# Substitutions in a minibinder for small nuclear ribonucleoprotein E

The target is small nuclear ribonucleoprotein E from saccharomyceta.

Target sequence: MTGRGGGGGGGRRVLLPPINMIFKLLQTNSTVSIWLYEQIAIRIEGKIRGFDEFMNLVIDDAIEVGQVTKTNETETRRPLGRILLKGDNVSLIQSLSG

Starting minibinder: SEEEYFDFFGPGAKKKNGKLYPIDGNQAEERFRRFLQRLSKAQLREVLSRFLLHRPGLLKGVSVSQVSSFSADELVEKIIEYVRRQ

Co-folded model of the target and the binder:
Amino acid sequence: MTGRGGGGGGGRRVLLPPINMIFKLLQTNSTVSIWLYEQIAIRIEGKIRGFDEFMNLVIDDAIEVGQVTKTNETETRRPLGRILLKGDNVSLIQSLSG
Amino acid sequence: SEEEYFDFFGPGAKKKNGKLYPIDGNQAEERFRRFLQRLSKAQLREVLSRFLLHRPGLLKGVSVSQVSSFSADELVEKIIEYVRRQ
């Protein structure tokens, strides 16, 4: 109750959902790297195969990719299969060419 | 290489417990169908036309010239089939 009304999140830009970009990624069967909101230790790689009315993403051939850090010197990869990724966790979708 | 960036939901979006879940193909497909069914017929035509122009032979017997003759339900199912065949 006390947090509603948007004042606490002030300064955030409202961005239009880039539905065309997601359909383009679907159209081209592109592999993407998905950056997670407030989680920098891992990213999700895979192919977007769909999404729902809440913009949750279906990712095929999903891989959890552990990022190189000062305390972890090697990238790690863990297959996840097909997943539903909650859209409110997505901060950026990056197309991987090739 | 081309990298596409967007701030899909913004930092102000509410978060929920659980960030990802396993999902089977039928459930994934049904979620996508529900979303597509919310689009207008014109939007569905645009999506399917762009799909077919990218891979003209992927859907046997279906060409861009036929897109205007499909019902909304047919457009939805053709889009789903395109994704399935990729």

Every structure and binding outcome described here is a computational prediction, not a measurement.

## Step 1: I23F

Is I23F estimated to strengthen, weaken or preserve binding?

Result: It weakens it greatly, by this estimate, so the starting design remains the parent, the best design so far. Binder I23 sits in a loop, forms a backbone hydrogen bond with target R82 and rests against target R82, I83 and L84. With phenylalanine, no reliable binding pose emerges. The ring may be too bulky to fit while the backbones stay paired.

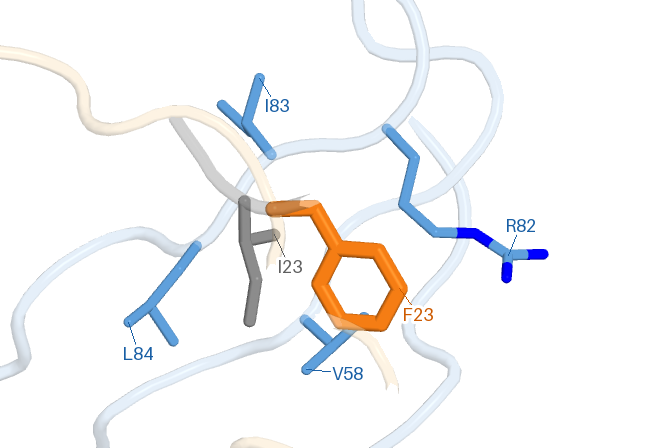
I23F near target V58, R82, I83 and L84, with the old side chain gray, the new one orange and target residues blue. Each close-up shows one of several predicted models, with close polar atoms joined by dashes; some don't hold up in repeat predictions, and the text doesn't count them.

## Step 2: E3K+L20E

Is E3K+L20E predicted to outperform the parent?

Result: No, it is predicted to underperform. In the parent, binder loop residue E3 hydrogen-bonds to target Q94, and binder strand residue L20 lies against target I44, I83 and L85. The variant cannot be placed with confidence. Putting a charge on that hydrophobic patch is plausibly costly, though the charge reversal at position 3 may also contribute.

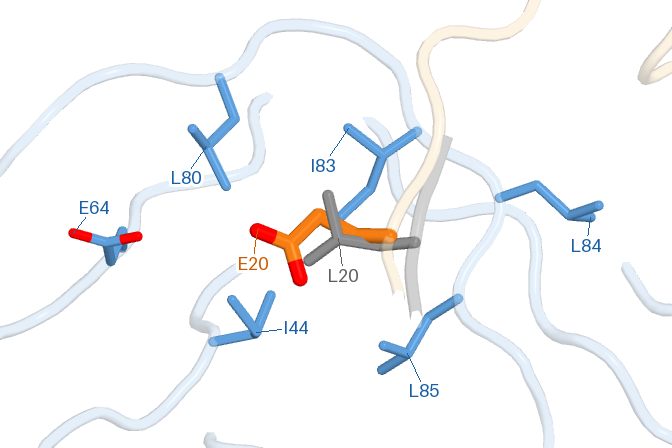
L20E with target I44, E64, L80, I83, L84 and L85.

## Step 3: F51L

Would F51L be expected to disrupt binding?

Result: Yes, predicted binding suffers. Binder F51, on helix 2, leans on F23 and Q27 of a target helix, and the leucine variant has an uncertain pose. Leucine is also hydrophobic, which suggests that the ring's size or flat shape matters.

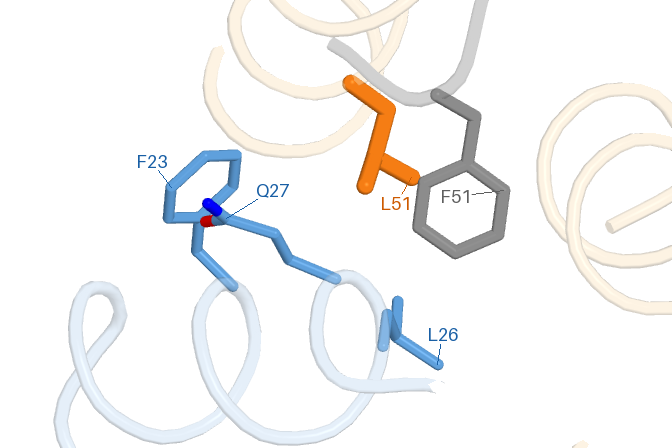
Binder F51L beside target F23, L26 and Q27.

## Step 4: E2Y

Which tag fits the prediction for E2Y: better, worse or tie?

Result: Worse, by a wide margin. Binder E2, in the N-terminal loop, only grazes target S97, yet tyrosine leaves the complex without a dependable arrangement. So faint a contact does not explain the loss.

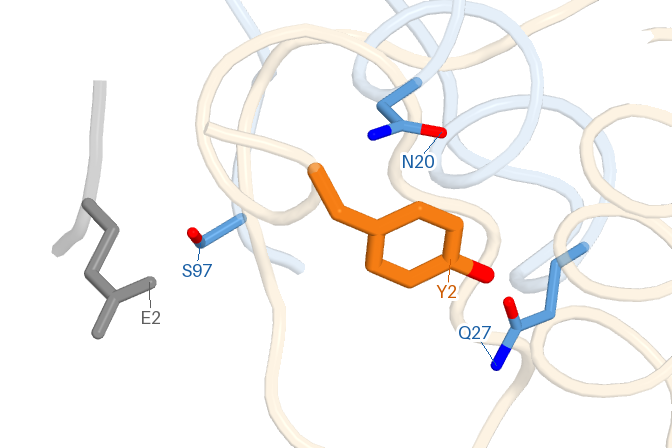
E2Y laid onto the parent's pose, with target N20, Q27 and S97.

## Step 5: F35N

Does F35N weaken or strengthen the binder's modelled grip?

Result: It weakens the modelled grip sharply. Binder F35, on helix 1, nestles among target I19, F23, F51, D52 and E53. The variant yields no convincing complex, probably because small, polar asparagine cannot cover the hydrophobic surface that the ring does.

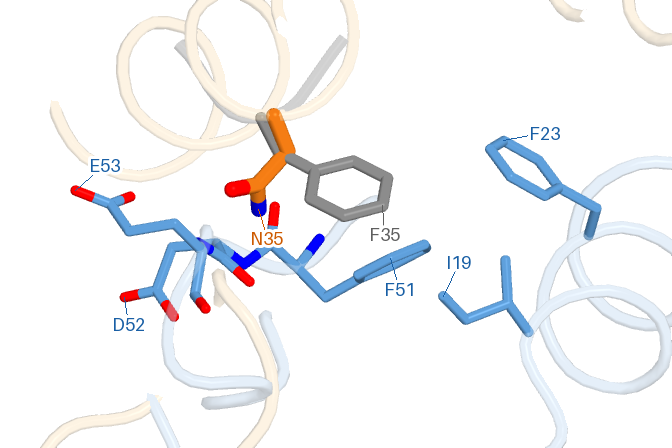
F35N laid onto the parent's pose, with target I19, F23, F51, D52 and E53.

## Step 6: K16L+Y82V

Is a gain, a loss or no change predicted from K16L+Y82V?

Result: A large loss. Binder loop residue K16 hydrogen-bonds through its backbone to target D88, and binder Y82, on helix 4, hydrogen-bonds to the backbone of target Q27. The variant's placement is unresolved. Leucine retains the backbone groups, whereas valine lacks tyrosine's reach and hydroxyl, so Y82V seems the likelier cause, though neither is tested alone.

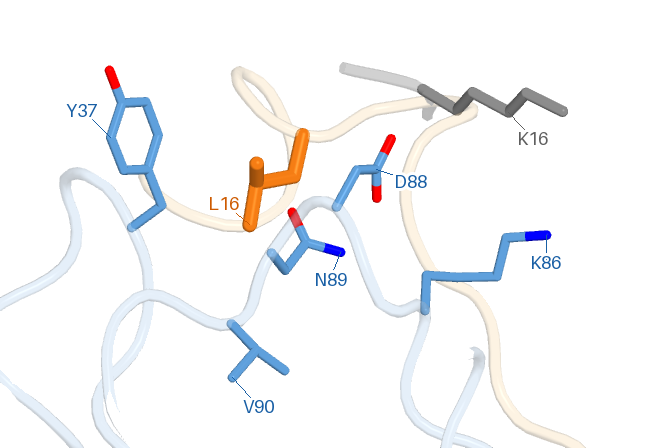
K16L overlaid on the parent's pose, with target Y37, K86, D88, N89 and V90.

## Step 7: Y5W+L39A

What is the best estimate for Y5W+L39A: stronger, weaker or preserved binding?

Result: Much weaker, by this estimate. Binder Y5, on strand 1, touches target L92, while binder loop residue L39 helps cover target F23. The variant has no trustworthy pose. Tryptophan may crowd its site, or alanine may leave target F23 partly exposed.

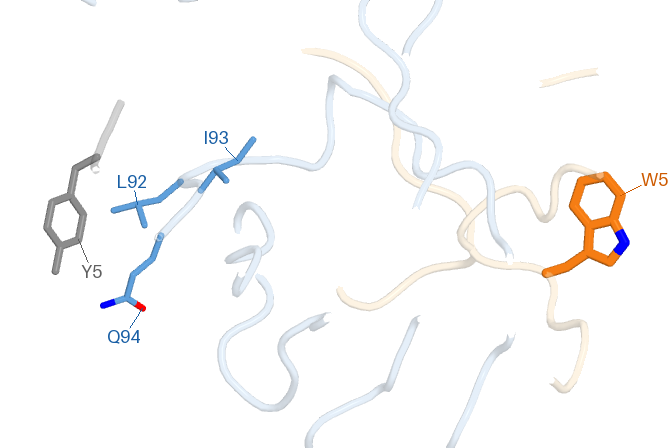
Y5W overlaid on the parent's pose, with target L92, I93 and Q94.

## Step 8: F51Q

Is it fair to say that F51Q beats the parent in predicted binding?

Result: No, it falls short. Glutamine replaces the binder ring that meets target F23 and Q27, and the pose becomes uncertain. An amide can form hydrogen bonds, but it is probably a poor partner for the aromatic surface of target F23.

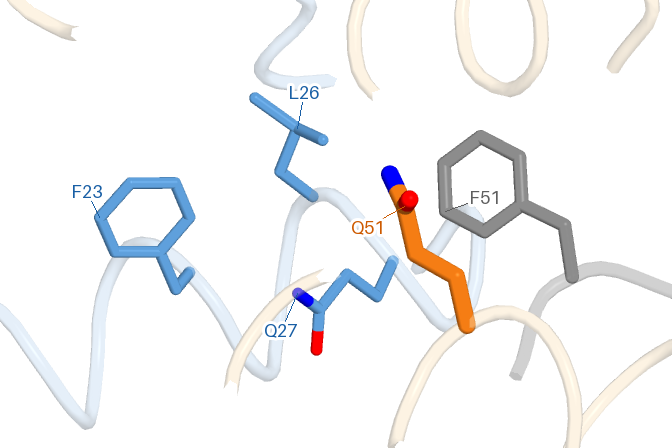
Binder F51Q beside target F23, L26 and Q27.

## Step 9: D7Y+F35K

Would D7Y+F35K disrupt modelled binding?

Result: Yes, severely. Binder loop residue D7 only brushes target S91, whereas binder F35 is surrounded by target side chains. No clear binding arrangement remains. Lysine could in principle pair with target D52 or E53, but losing the ring likely outweighs that. A cost from D7Y cannot be excluded.

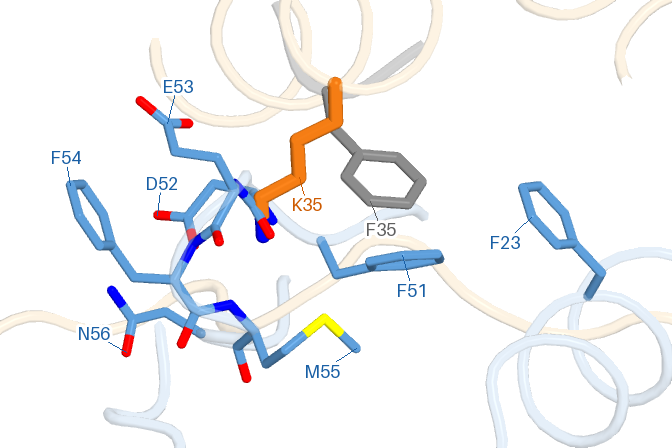
F35K laid onto the parent's pose, with target F23, F51, D52, E53 and their neighbours.

## Step 10: Y21H

Is Y21H computed to be better, worse or a tie?

Result: Worse. Binder Y21, on strand 2, pairs backbone to backbone with target L84 and lies against target K86. The histidine variant cannot be positioned reliably. Its smaller, more polar ring may give less support to the lysine's long hydrocarbon stem.

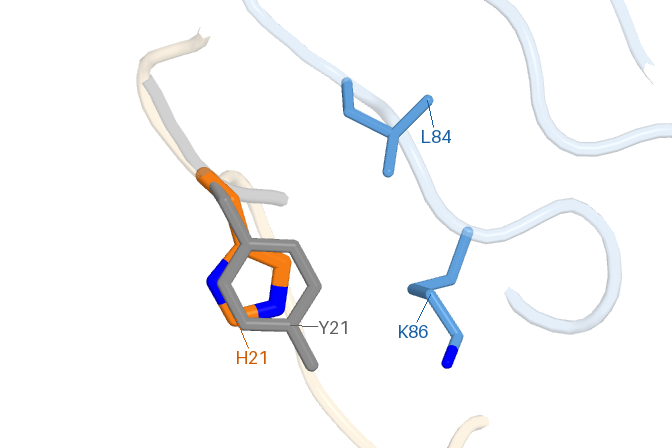
Y21H with target L84 and K86.

## Step 11: H54Q+S63D

Does H54Q+S63D loosen or tighten the predicted grip?

Result: It loosens the predicted grip greatly. Binder H54, on helix 2, rests on target Q27 and T28, while binder loop residue S63 has no consistent target contact. The variant's pose is in doubt. Losing a flat ring at position 54 may hurt, but an indirect effect of S63D is also possible.

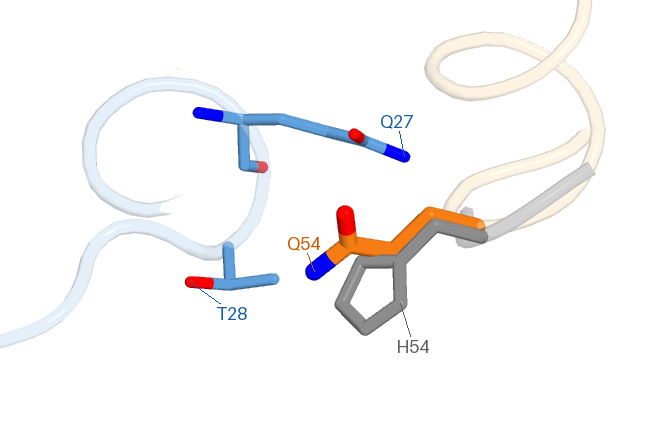
H54Q with target Q27 and T28.

## Step 12: R50D

Gain, loss or no change in predicted binding from R50D?

Result: Gain, and this variant becomes the parent. Binder R50, on helix 2, only skims target N20, K24 and Q27, whereas aspartate forms a salt bridge with target R13. A negative charge appears to suit this basic stretch of the target.

The pose also shifts. Binder E46 now touches target R13 and hydrogen-bonds to the backbone of target V14 and L15. Meanwhile, binder Y5, F6 and F8 lose their respective contacts with target L92, I93 and P18.

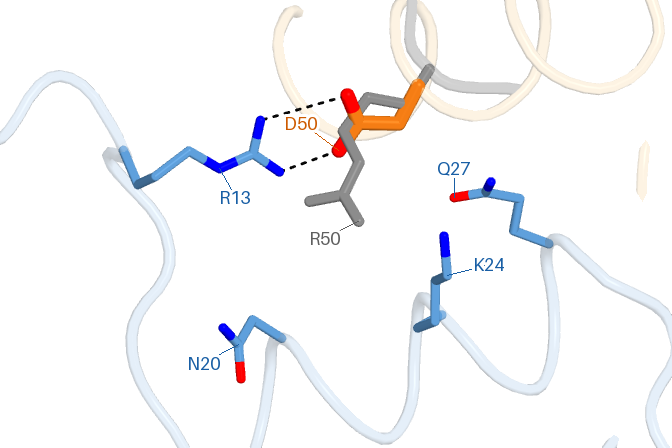
R50D with target R13, N20, K24 and Q27.

## Step 13: P22K+H54F

Is P22K+H54F estimated to strengthen, weaken or preserve binding?

Result: It strengthens it greatly, by this estimate, and both substitutions join R50D in the parent. The pose shifts again. On binder strand 2, P22 makes only glancing contact with target R82 and I83, and K22 does likewise while also grazing target L80. Binder F54 meets target Q27 and T28, as histidine did. Its larger, less polar ring may pack better there, but the contacts change too little to explain the gain, and neither substitution can be credited alone.

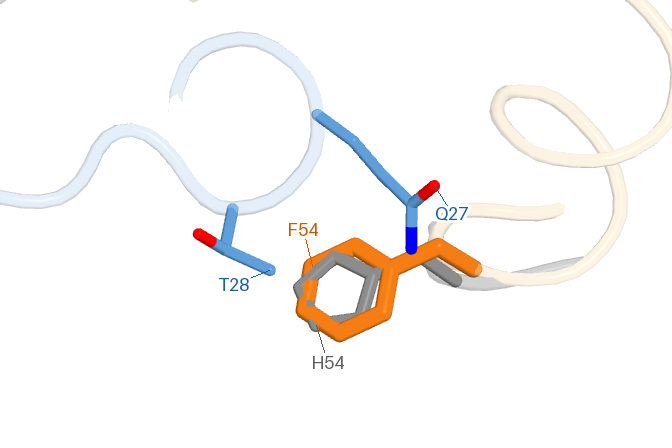
H54F with target Q27 and T28.

## Step 14: L20G+F51V

Does L20G+F51V outperform the parent in modelled binding?

Result: No, it underperforms badly. Binder L20 presses against target I83 and L85, but glycine scarcely reaches target L84, L85 and K86. Binder V51 keeps the contact with target Q27 and loses target F23. The pose moves, with binder Y21 trading its packing against target K86 for L84, and binder F8 picking up target I83. Stripping hydrophobic bulk from two patches likely accounts for the drop.

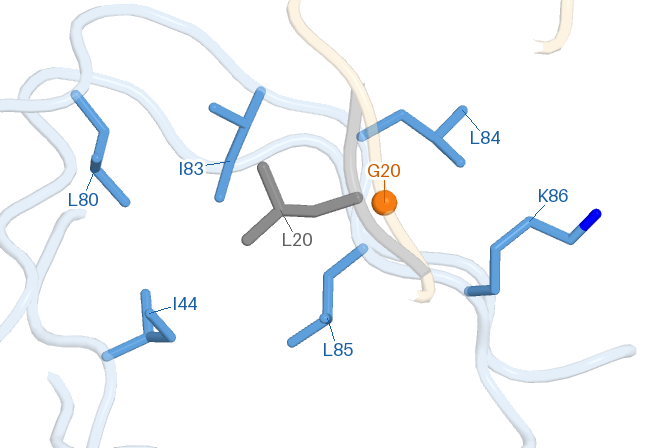
L20G with target I44, L80, I83, L84, L85 and K86.

## Step 15: F51T

Would F51T be expected to disturb binding?

Result: Yes, predicted binding declines. Threonine exchanges the ring's packing against target F23 and Q27 for a hydrogen bond to Q27. The backbone of binder V47 also bonds to target Q27, while binder F54 and Y21 gain packing with target K24 and L84, respectively. These additions apparently cannot make up for the aromatic contact.

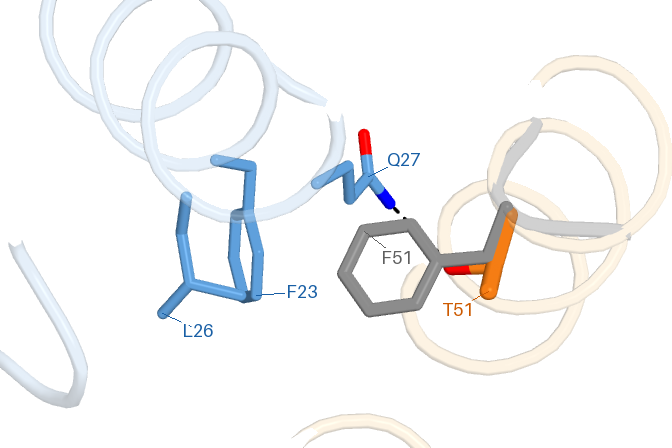
Binder F51T beside target F23, L26 and Q27.

## Step 16: F35A+F51V

How should the prediction for F35A+F51V be tagged: better, worse or tie?

Result: Worse. Binder A35 still touches target F51 and D52 but loses F23 and E53, and binder V51 reaches only target Q27. The salt bridges from binder R38 to target E53 and from binder E46 to target R13 also go, although some packing is gained, such as binder L20 against target I44. Withdrawing both rings from target F23 is a plausible cause.

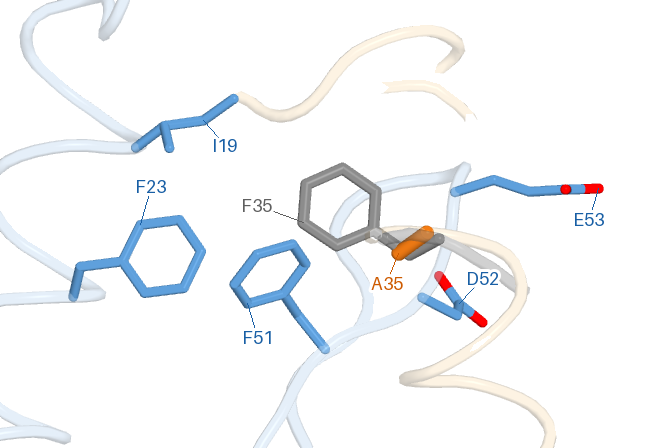
F35A with target I19, F23, F51, D52 and E53.

## Step 17: F51L

On the present parent, does F51L weaken or strengthen the computed grip?

Result: It weakens the computed grip sharply. Binder F51 still lies against target F23 and Q27 in this parent, and leucine again leaves no credible pose. The substitutions adopted since step 3 do not seem to make the ring dispensable.

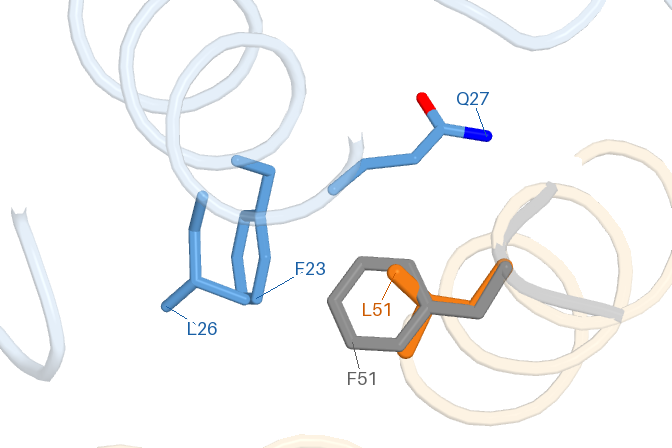
Binder F51L with target F23, L26 and Q27.

## Step 18: F6M

Is a gain, a loss or no change expected from F6M?

Result: Essentially no change, so the parent keeps F6. This binder strand 1 residue, which began against target P18, M21 and I93, now rests on target L80. Methionine only brushes target E64, R78 and L80, which suggests that the ring's contact contributes little.

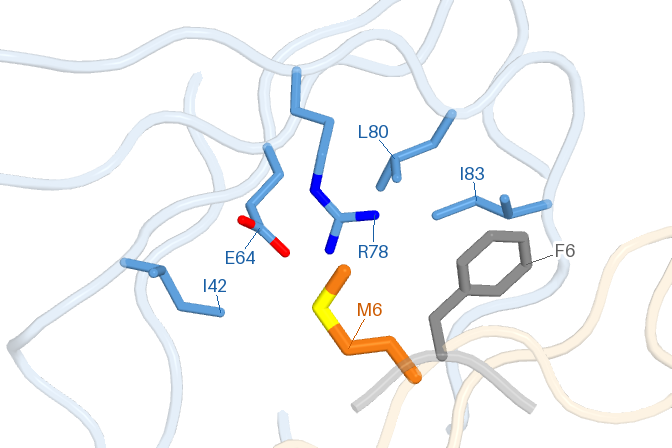
F6M with target I42, E64, R78, L80 and I83.

## Step 19: G25R+A28Q

By the best estimate, does G25R+A28Q strengthen, weaken or preserve binding?

Result: It weakens it greatly, by this estimate. Both positions lie on binder helix 1. Binder G25 hardly meets target R82, and arginine brings a like charge close to it. Binder Q28 keeps alanine's contact with target V58 and adds packing and a hydrogen bond with target R82. Binder I23, F35 and R38 also gain packing, while binder Y82 loses its packing against target Q27. Charge repulsion or crowding by glutamine may outweigh the additions, but the two cannot be separated.

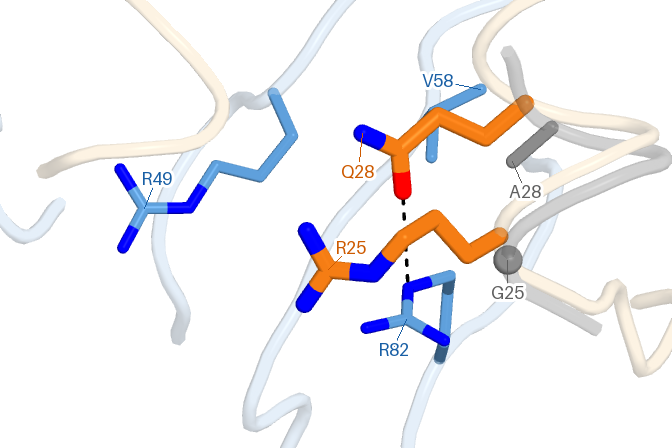
G25R+A28Q with target R49, V58 and R82.

## What does this target want from a binder?

The best design overall carries P22K+R50D+H54F. It is predicted to bind far better than the start, with a confidently modelled interface.

Final sequence: SEEEYFDFFGPGAKKKNGKLYKIDGNQAEERFRRFLQRLSKAQLREVLSDFLLFRPGLLKGVSVSQVSSFSADELVEKIIEYVRRQ

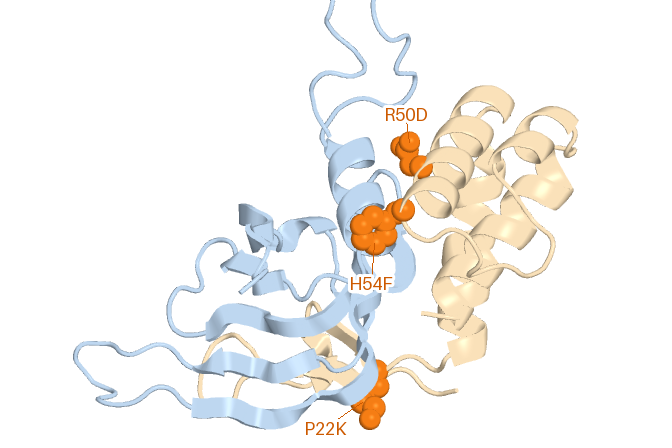
The whole final complex, with the target pale blue, the binder pale orange and the side chains that differ from the start as orange spheres.

The predictions favor a hydrophobic cluster around target F23, built from binder F32, F35, L36, L39, V47 and F51. Phenylalanine is preferred at binder positions 35 and 51 over every replacement tried. Along target residues 82 to 86, they favor backbone pairing through binder K19, Y21 and I23, with aliphatic side chains at positions 20 and 23 and tyrosine at 21.

They also favor acidic side chains at binder positions 46 and 50, facing target R13. Binder F54 against target Q27 and T28 is favored together with K22, and binder Y82 appears worth keeping for its bond to the target backbone. Binder position 6 tolerates methionine.

The predictions argue against shrinking the rings around target F23 or trading them for polar groups, and against phenylalanine at binder position 23 or tyrosine at 2. Less certainly, because these substitutions come in pairs, they discourage glutamate or glycine at binder position 20 and added bulk and positive charge from helix 1 beside target R82.